# Designing an antibody Fv against SirA

The target is SirA, the sporulation inhibitor of replication protein, from Sinobaca; the sequence may cover just one domain. The binding site is a mostly helical surface with both hydrophobic and charged side chains.

Target sequence: MEDVKMIEEEHLQTADRYLLTELLVNTMEQDRSFFLEKTMKLGHFYQELFDVLILRIKQDLHDIKLSLKQQDIRLARSDEAYPGFIVYDIYCCGRHERLHLLKLNMKKRISELLRYYLLDDTSFFDIYYAFK

Starting design: VH: QVQLQQSGPGLVKPSQTLSLTCAISGDSITSTNVLWNWIRQSPSRGLEWLGRILYQNTWINDYALSVKSRITINPDTSKNQFSLQLNSVTPEDTAVYYCARLYRSFTKEEIIWGQGTLVTVSS VL: DIQMTQSPSSLSASVGDRVTITCRASQTIELNLAWYQQKPGKAPKLLIYAASVLQSGVPSRFSGSGSGTDFTLTISSLQPEDFATYYCQQSYEGYTFGQGTKVEIK

Backbone model:
Amino acid sequence: MEDVKMIEEEHLQTADRYLLTELLVNTMEQDRSFFLEKTMKLGHFYQELFDVLILRIKQDLHDIKLSLKQQDIRLARSDEAYPGFIVYDIYCCGRHERLHLLKLNMKKRISELLRYYLLDDTSFFDIYYAFK
Amino acid sequence: QVQLQQSGPGLVKPSQTLSLTCAISGDSITSTNVLWNWIRQSPSRGLEWLGRILYQNTWINDYALSVKSRITINPDTSKNQFSLQLNSVTPEDTAVYYCARLYRSFTKEEIIWGQGTLVTVSS
Amino acid sequence: DIQMTQSPSSLSASVGDRVTITCRASQTIELNLAWYQQKPGKAPKLLIYAASVLQSGVPSRFSGSGSGTDFTLTISSLQPEDFATYYCQQSYEGYTFGQGTKVEIK
């Protein structure tokens, strides 16, 4: 029987980082409009700070995209729907894997990634990308 | 107190390869949020970014289109250095060459330059 | 390539004057703009990043504004040490510098 070759952990981590970083940017851009609500006294200032933060995350997202290209990793959102999940197909090095990502876990994970950007807290990488 | 020390020859003949090295002290070449750049400056072209490398699970490079076919930037983690190689130089490549460390986070952006190296391309 | 057009190319001003330098990008670069100061024989010094965020240690008389394609560096009250060449630089896609603005003090 042929050896079943899985996508390398390094490539999976790059793909995972891309997916989380993209989700974080999209979530922040959707949330941005709420700083202009009439009852928020410093809304304009919060929106300006939020814009600089989004800028930093987008700069990182750009570099992650370059990494995907250089490692020949392709990602596609699956048409198939599983309630409560986000489904992605990952193609790399002639191999393919399908990921079913629990939406509640993704919310927790993007919040932890945001702490990295806000506070320089690298524990996110220790938790999700280190082997034990 | 991060410091960048450049080394390499200041005179290169046309068609040869320009080669420079940037030694890093006070920081690791694999530090997060850091980009390692080469930039040059000449009277005819002004300031010109040539390219950069950064470490993010793997080494990522990004080169300026104007030199992409001729440039290589390599890390050397054992020596905590990075290098510039620019092939097939012409007199138009005469410039002061800088390596630079760019740090980027939400609250801070910082750039630290090497001392600069004048490289003259002449017969 | 994103082209950065900087104006004026040079200017002369007196100590205390308000100085304005503009920079235009050939396409939107959002907030991905930095301003540098360079004195003869030295590497450029970062003054402002993200269009308007003042670098630590830079005097408050320096300010930046703009987004998209049009950006401005302002020195509210020119000082003798501000005699230098100023460059804008985009970081939206690769890096591109403007041609510079030389500020001379009368």

Residues are numbered sequentially along each chain, not by an antibody scheme. Binder residues are labelled heavy-chain or light-chain; all others belong to the target. Every structure and outcome here is a computational prediction, and none comes from an assay. Each variant is compared with the working design, the best so far, which changes only when a variant surpasses it.

## Variant 1

What does light-chain N32H + A50S do? Light-chain N32 rests on L55 and hydrogen-bonds to Q59, while light-chain A50 grazes V52 and L55.

Result: The variant is far inferior by the score, and no reliable pose emerges. The larger histidine may fit poorly beside Q59, though serine could share the blame.

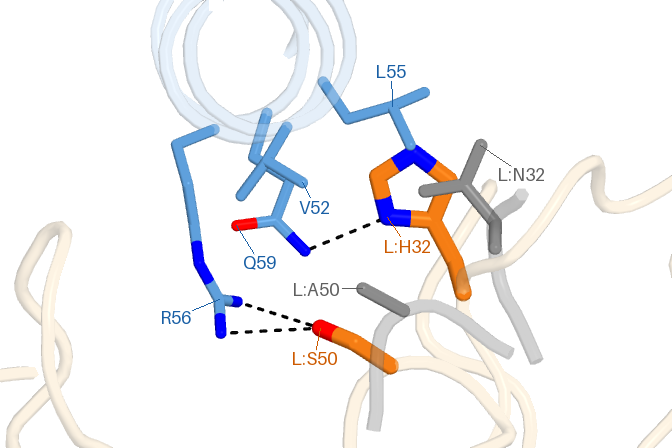
Light-chain N32H + A50S near target V52, L55, R56 and Q59, with old side chains gray, new ones orange and target residues blue. In every panel, a dashed line is a polar contact in that particular model; the discussion ignores those that don't recur across predictions.

## Variant 2

How does heavy-chain S105H + E109Q fare? Heavy-chain S105 brushes R56 and D120; heavy-chain E109 has no lasting target contact.

Result: The score is essentially unchanged. Histidine hydrogen-bonds to D120 and the Y117 backbone, and glutamine makes no steady contact. Heavy-chain R104 and F106 also gain contacts, yet these additions bring no net benefit.

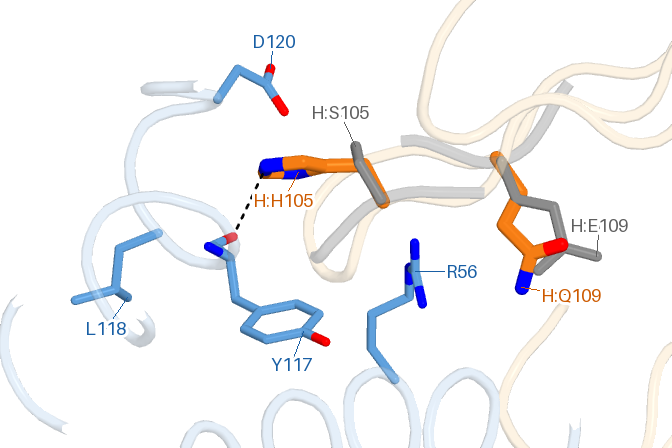
Heavy-chain S105H + E109Q with target R56, Y117, L118 and D120.

## Variant 3

What follows from heavy-chain L35K + light-chain L31T? Heavy-chain L35 lies at the edge of D63, and light-chain L31 packs against D51 and L55.

Result: By the score this pair is greatly inferior, and its placement is uncertain. Smaller, polar threonine may cover L55 poorly, or lysine may crowd the nearby heavy-chain arginines with positive charge.

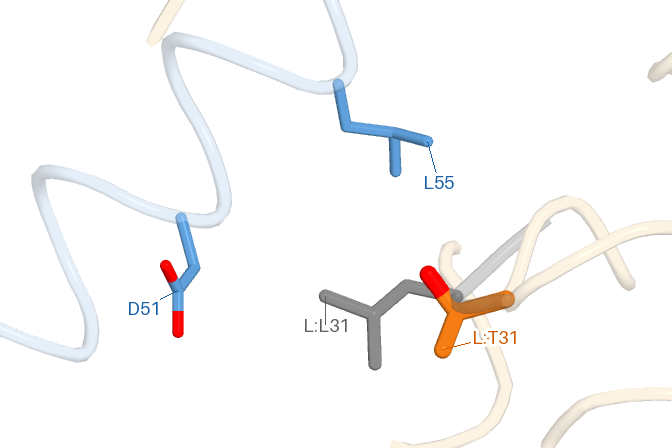
Light-chain L31T beside target D51 and L55.

## Variant 4

What about heavy-chain Y103H + light-chain S91P? Heavy-chain Y103 only just reaches D120, as light-chain S91 does Q59.

Result: The variant is inferior by the score. Histidine loses the touch on D120, while proline still skims Q59. Such small contact changes explain little; proline may strain its loop.

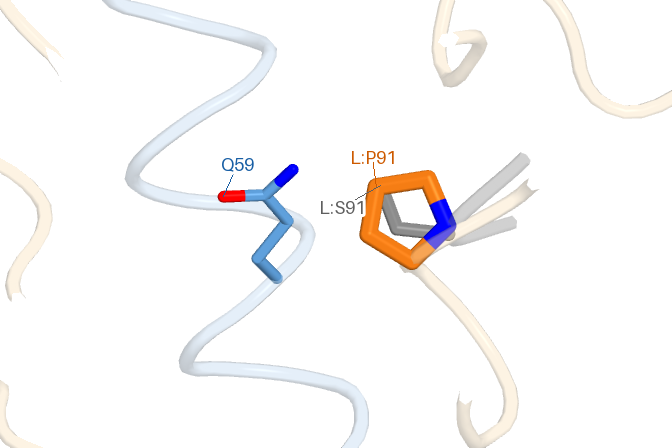
Light-chain S91P beside target Q59.

## Variant 5

How does the design respond to heavy-chain I60K + R104L? Heavy-chain I60 sits against L66 and S67. Heavy-chain R104 lies along Q59 and forms a salt bridge with D63.

Result: The score marks this variant as far inferior, with no dependable pose. One substitution charges a hydrophobic contact and the other removes the charge from an ion pair, so either could be responsible.

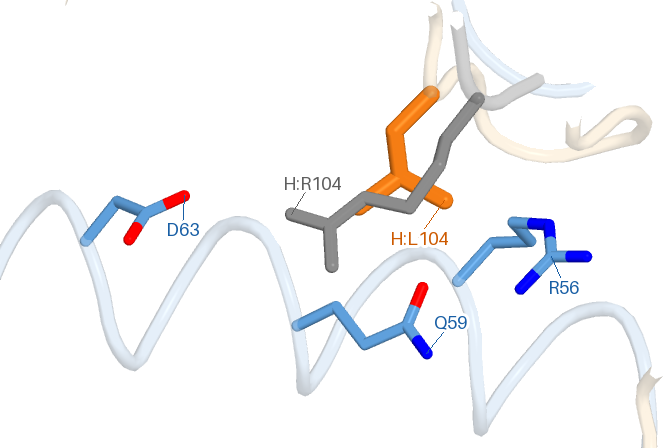
Heavy-chain R104L, laid onto the earlier design's pose, with target R56, Q59 and D63.

## Variant 6

What happens with heavy-chain F106M + light-chain Y49Q? Heavy-chain F106 nestles against V52, L53 and L118, whereas light-chain Y49, in the framework, makes no steady contact.

Result: It is inferior by a wide margin in the score. Methionine meets L53 and Y117 but not V52 or L118, and light-chain L31 leaves L55. Glutamine hydrogen-bonds to R56, which apparently cannot offset the lost hydrophobic packing.

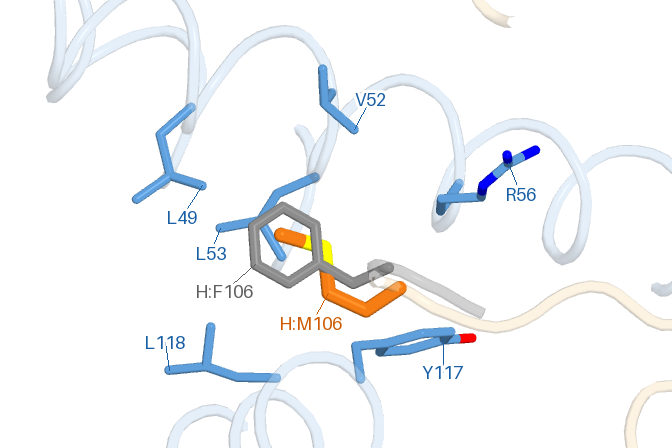
Heavy-chain F106M among target L49, V52, L53, R56, Y117 and L118.

## Variant 7

Where does heavy-chain S105E + F106I lead? Heavy-chain S105 is marginally near R56 and D120, and heavy-chain F106 covers V52, L53 and L118.

Result: This pair proves inferior by the score. Glutamate makes a backbone hydrogen bond with R56 but brings negative charge close to D120. Isoleucine contacts L53, R56 and Y117, and light-chain L31 again loses L55. Both repulsion and the missing ring are plausible costs.

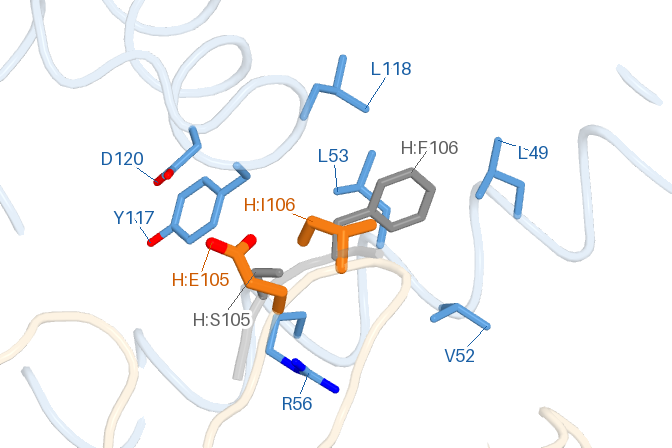
Heavy-chain S105E + F106I with target V52, L53, R56, Y117, L118 and D120.

## Variant 8

What comes of heavy-chain I60L + light-chain L31F? Heavy-chain I60 contacts L66 and S67; light-chain L31 contacts D51 and L55.

Result: The variant is markedly inferior by the score and cannot be placed with confidence. Both substitutions remain hydrophobic, suggesting that shape matters at one or both positions.

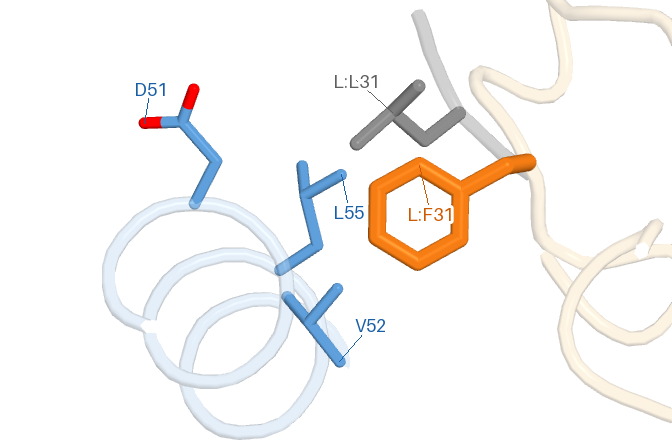
Light-chain L31F near target D51, V52 and L55.

## Variant 9

How does heavy-chain Q56G + T58S compare? Heavy-chain Q56 skims D60, D63 and I64, and heavy-chain T58 leans on Q71.

Result: The pair is far inferior by the score, with an unresolved pose. Both side chains shrink, and glycine may also loosen CDR-H2, the loop that carries them.

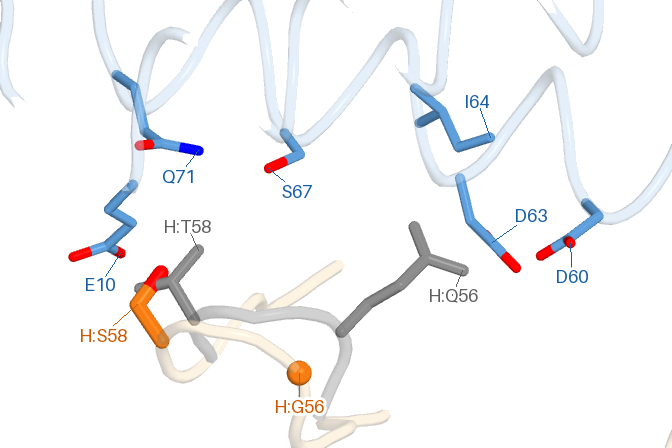
Heavy-chain Q56G + T58S, laid onto the earlier design's pose, near target D60, D63, I64 and Q71.

## Variant 10

What does heavy-chain N61F + T107L do? Heavy-chain N61 forms a backbone hydrogen bond with Q70; heavy-chain T107 has no steady partner on the target.

Result: Superior by the score, this variant becomes the working design. Phenylalanine keeps the backbone bond, and leucine makes no lasting contact. Elsewhere, heavy-chain T32 meets T122, heavy-chain Y103 hydrogen-bonds to D120 and heavy-chain R104 packs against R56. The benefit may therefore be indirect, through how the loops settle.

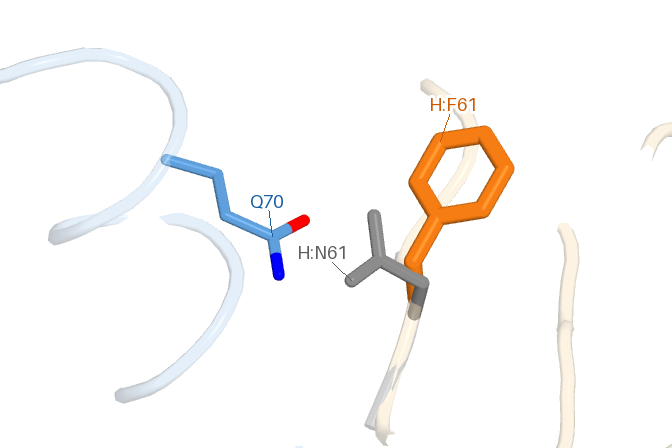
Heavy-chain N61F beside target Q70.

## Variant 11

What is the effect of heavy-chain S105K + light-chain S52R? Heavy-chain S105 brushes R56 and D120, while light-chain S52 makes no steady contact.

Result: The score rates this pair superior, and both substitutions carry forward. Lysine packs against D120 and arginine grazes E48. Heavy-chain Q56 gains R17 as heavy-chain T32 loses T122. Both new positive charges lie near acidic residues, which probably helps.

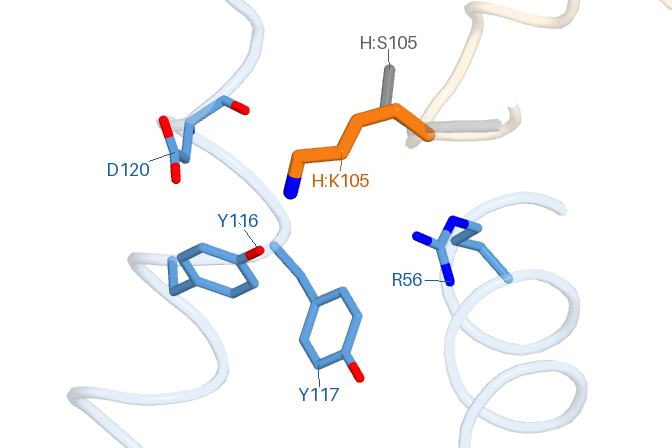
Heavy-chain S105K with target R56, Y116, Y117 and D120.

## Variant 12

How does heavy-chain T58I + F61N fare? Heavy-chain T58 now only skims S67 and Q71, and heavy-chain F61 holds the backbone bond with Q70.

Result: The two designs are about level by the score, so the working design stays. Isoleucine packs against Q71, asparagine keeps the backbone bond and heavy-chain W59 adds another to Q70. Heavy-chain Q56 loses R17 and heavy-chain I60 loses D63, so gains and losses may cancel.

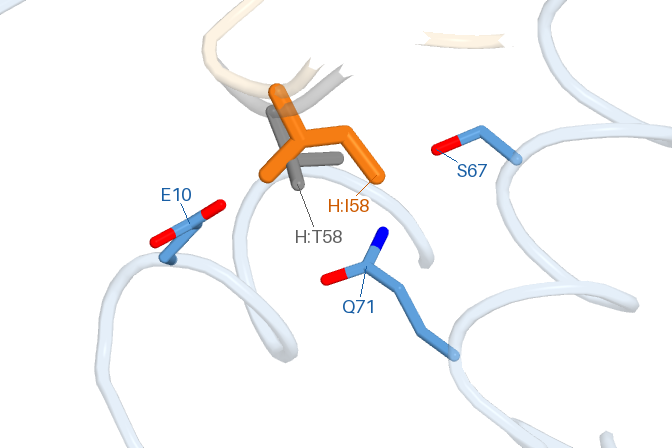
Heavy-chain T58I near target E10, S67 and Q71.

## Variant 13

What about heavy-chain F61N + light-chain N32L? Heavy-chain F61 bonds to Q70 through the backbone; light-chain N32 touches L55 and hydrogen-bonds to Q59.

Result: This combination is far inferior by the score. Asparagine adds a hydrogen bond to Q70, while leucine packs against L55 and Q59 but cannot hydrogen-bond. Polar contacts appear elsewhere, but heavy-chain I60 loses L66 and heavy-chain F106 loses V52. Since heavy-chain F61N was tolerated in variant 12, leucine is the likelier cause.

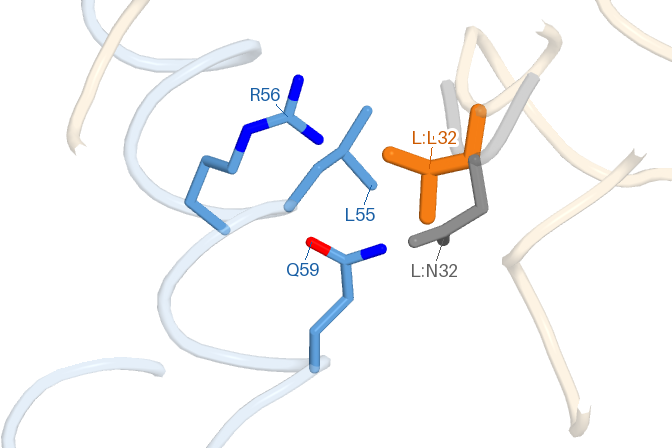
Light-chain N32L with target L55, R56 and Q59.

## Variant 14

What follows from heavy-chain T58S + I60Y? Heavy-chain T58 is in faint contact with S67 and Q71, and heavy-chain I60 rests on D63, L66 and S67.

Result: By the score, the variant is much inferior. Serine only grazes E10. Tyrosine contacts D63, I64 and S67 but misses L66, and heavy-chain N57 meets Y129 while heavy-chain Q56 leaves R17. The bulky ring may displace the loop, although serine could contribute.

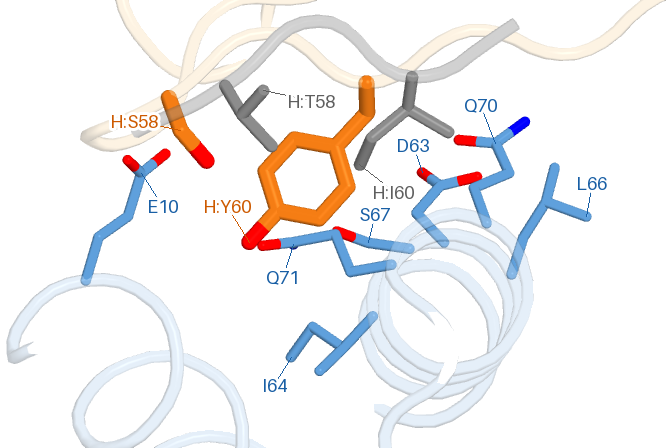
Heavy-chain T58S + I60Y near target E10, D63, I64, L66, S67 and Q71.

## Variant 15

What happens with heavy-chain L35D + light-chain V53I? Heavy-chain L35 just reaches D63, and light-chain V53 just reaches V52.

Result: The variant is superior by the score and takes over as the working design. Isoleucine packs against V52, perhaps because its extra carbon closes a gap; aspartate has no steady contact. The gain comes even though heavy-chain R104 loses its D63 salt bridge, heavy-chain Q56 loses R17 and light-chain L31 loses D51.

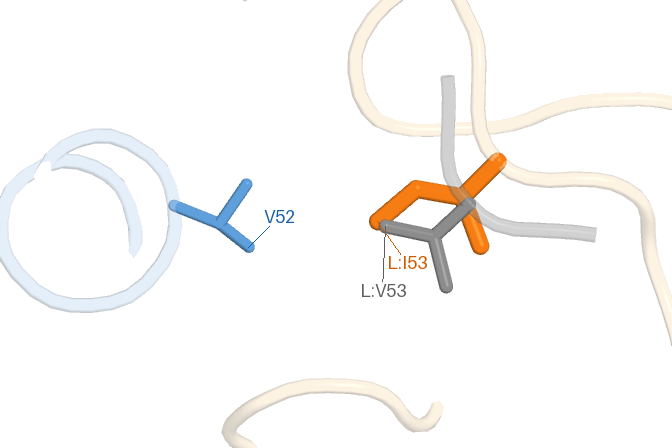
Light-chain V53I beside target V52.

## Variant 16

How does heavy-chain F61H + R104W compare? Heavy-chain F61 has its backbone bond with Q70. Heavy-chain R104 packs against R56 and Q59 and makes a backbone hydrogen bond with R56.

Result: The score finds this pair greatly inferior. Histidine preserves the Q70 bond, and light-chain N32 gains packing against L55. Tryptophan still touches R56 but loses both Q59 and the hydrogen bond, suggesting that a rigid ring cannot follow arginine's long, flexible path.

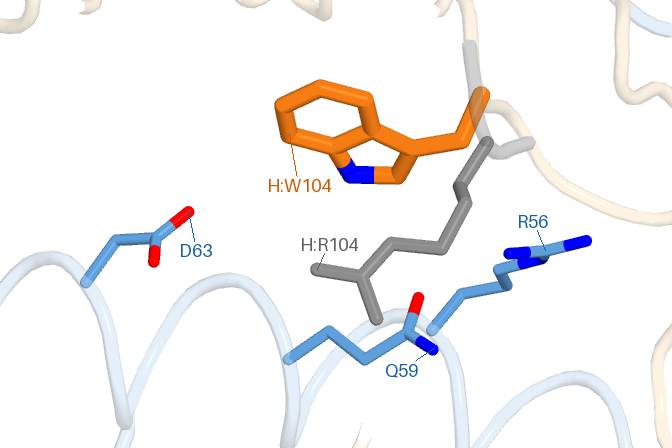
Heavy-chain R104W with target R56, Q59 and D63.

## Variant 17

What does light-chain E30W + N32D do? Light-chain E30 forms a salt bridge with K58, and light-chain N32 hydrogen-bonds to Q59.

Result: The score is roughly even, and the working design stands. Tryptophan trades the salt bridge for packing against D51, I54, L55 and K58, which may compensate. Aspartate, shaped like asparagine, keeps the Q59 bond and touches L55. Heavy-chain N33 loses its hydrogen bond to Y116.

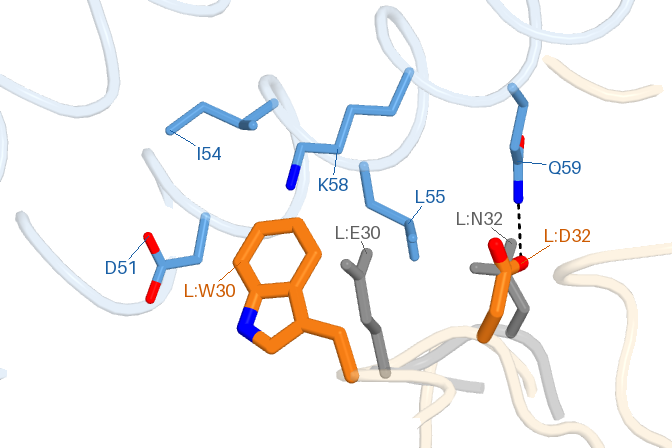
Light-chain E30W + N32D with target D51, I54, L55, K58 and Q59.

## The final design

The best design is variant 15, carrying heavy-chain L35D + N61F + S105K + T107L and light-chain S52R + V53I. It is far superior to the start by the score, and its interface is predicted with confidence.

Final design: VH: QVQLQQSGPGLVKPSQTLSLTCAISGDSITSTNVDWNWIRQSPSRGLEWLGRILYQNTWIFDYALSVKSRITINPDTSKNQFSLQLNSVTPEDTAVYYCARLYRKFLKEEIIWGQGTLVTVSS VL: DIQMTQSPSSLSASVGDRVTITCRASQTIELNLAWYQQKPGKAPKLLIYAARILQSGVPSRFSGSGSGTDFTLTISSLQPEDFATYYCQQSYEGYTFGQGTKVEIK

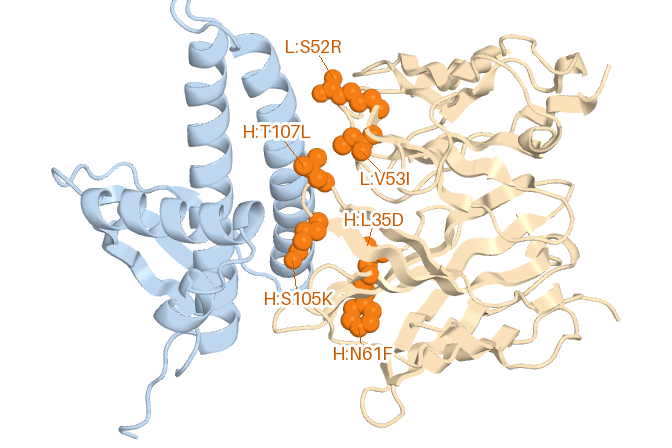
The whole final complex, with the target pale blue, the binder pale orange and side chains that differ from the start as orange spheres.

## What this target wants

Substitutions came in pairs, so preferences at single positions are inferences.

The predictions favor well-fitted hydrophobic side chains: the heavy-chain F106 ring on V52, L53 and L118, heavy-chain I60 on L66 and S67, light-chain L31 on L55, and light-chain I53 on V52.

Around these, they favor the long heavy-chain R104 along R56 and Q59, and a small hydrogen-bonding residue at light-chain 32 facing Q59. Lysine suits heavy-chain 105, forming a salt bridge with D120 in the final model. Heavy-chain R52 pairs with D63 and heavy-chain N33 hydrogen-bonds to R56 and Y116, though neither was varied. Heavy-chain 61 holds Q70 through the backbone with every side chain tried, and light-chain 30 appears to accept glutamate or tryptophan beside K58.

The predictions argue against negative charge next to D120, histidine or leucine at light-chain 32, and shrinking heavy-chain T58 to serine. They also disfavor replacing heavy-chain I60, R104 or F106, or light-chain L31: every variant that did so was inferior, even with hydrophobic replacements.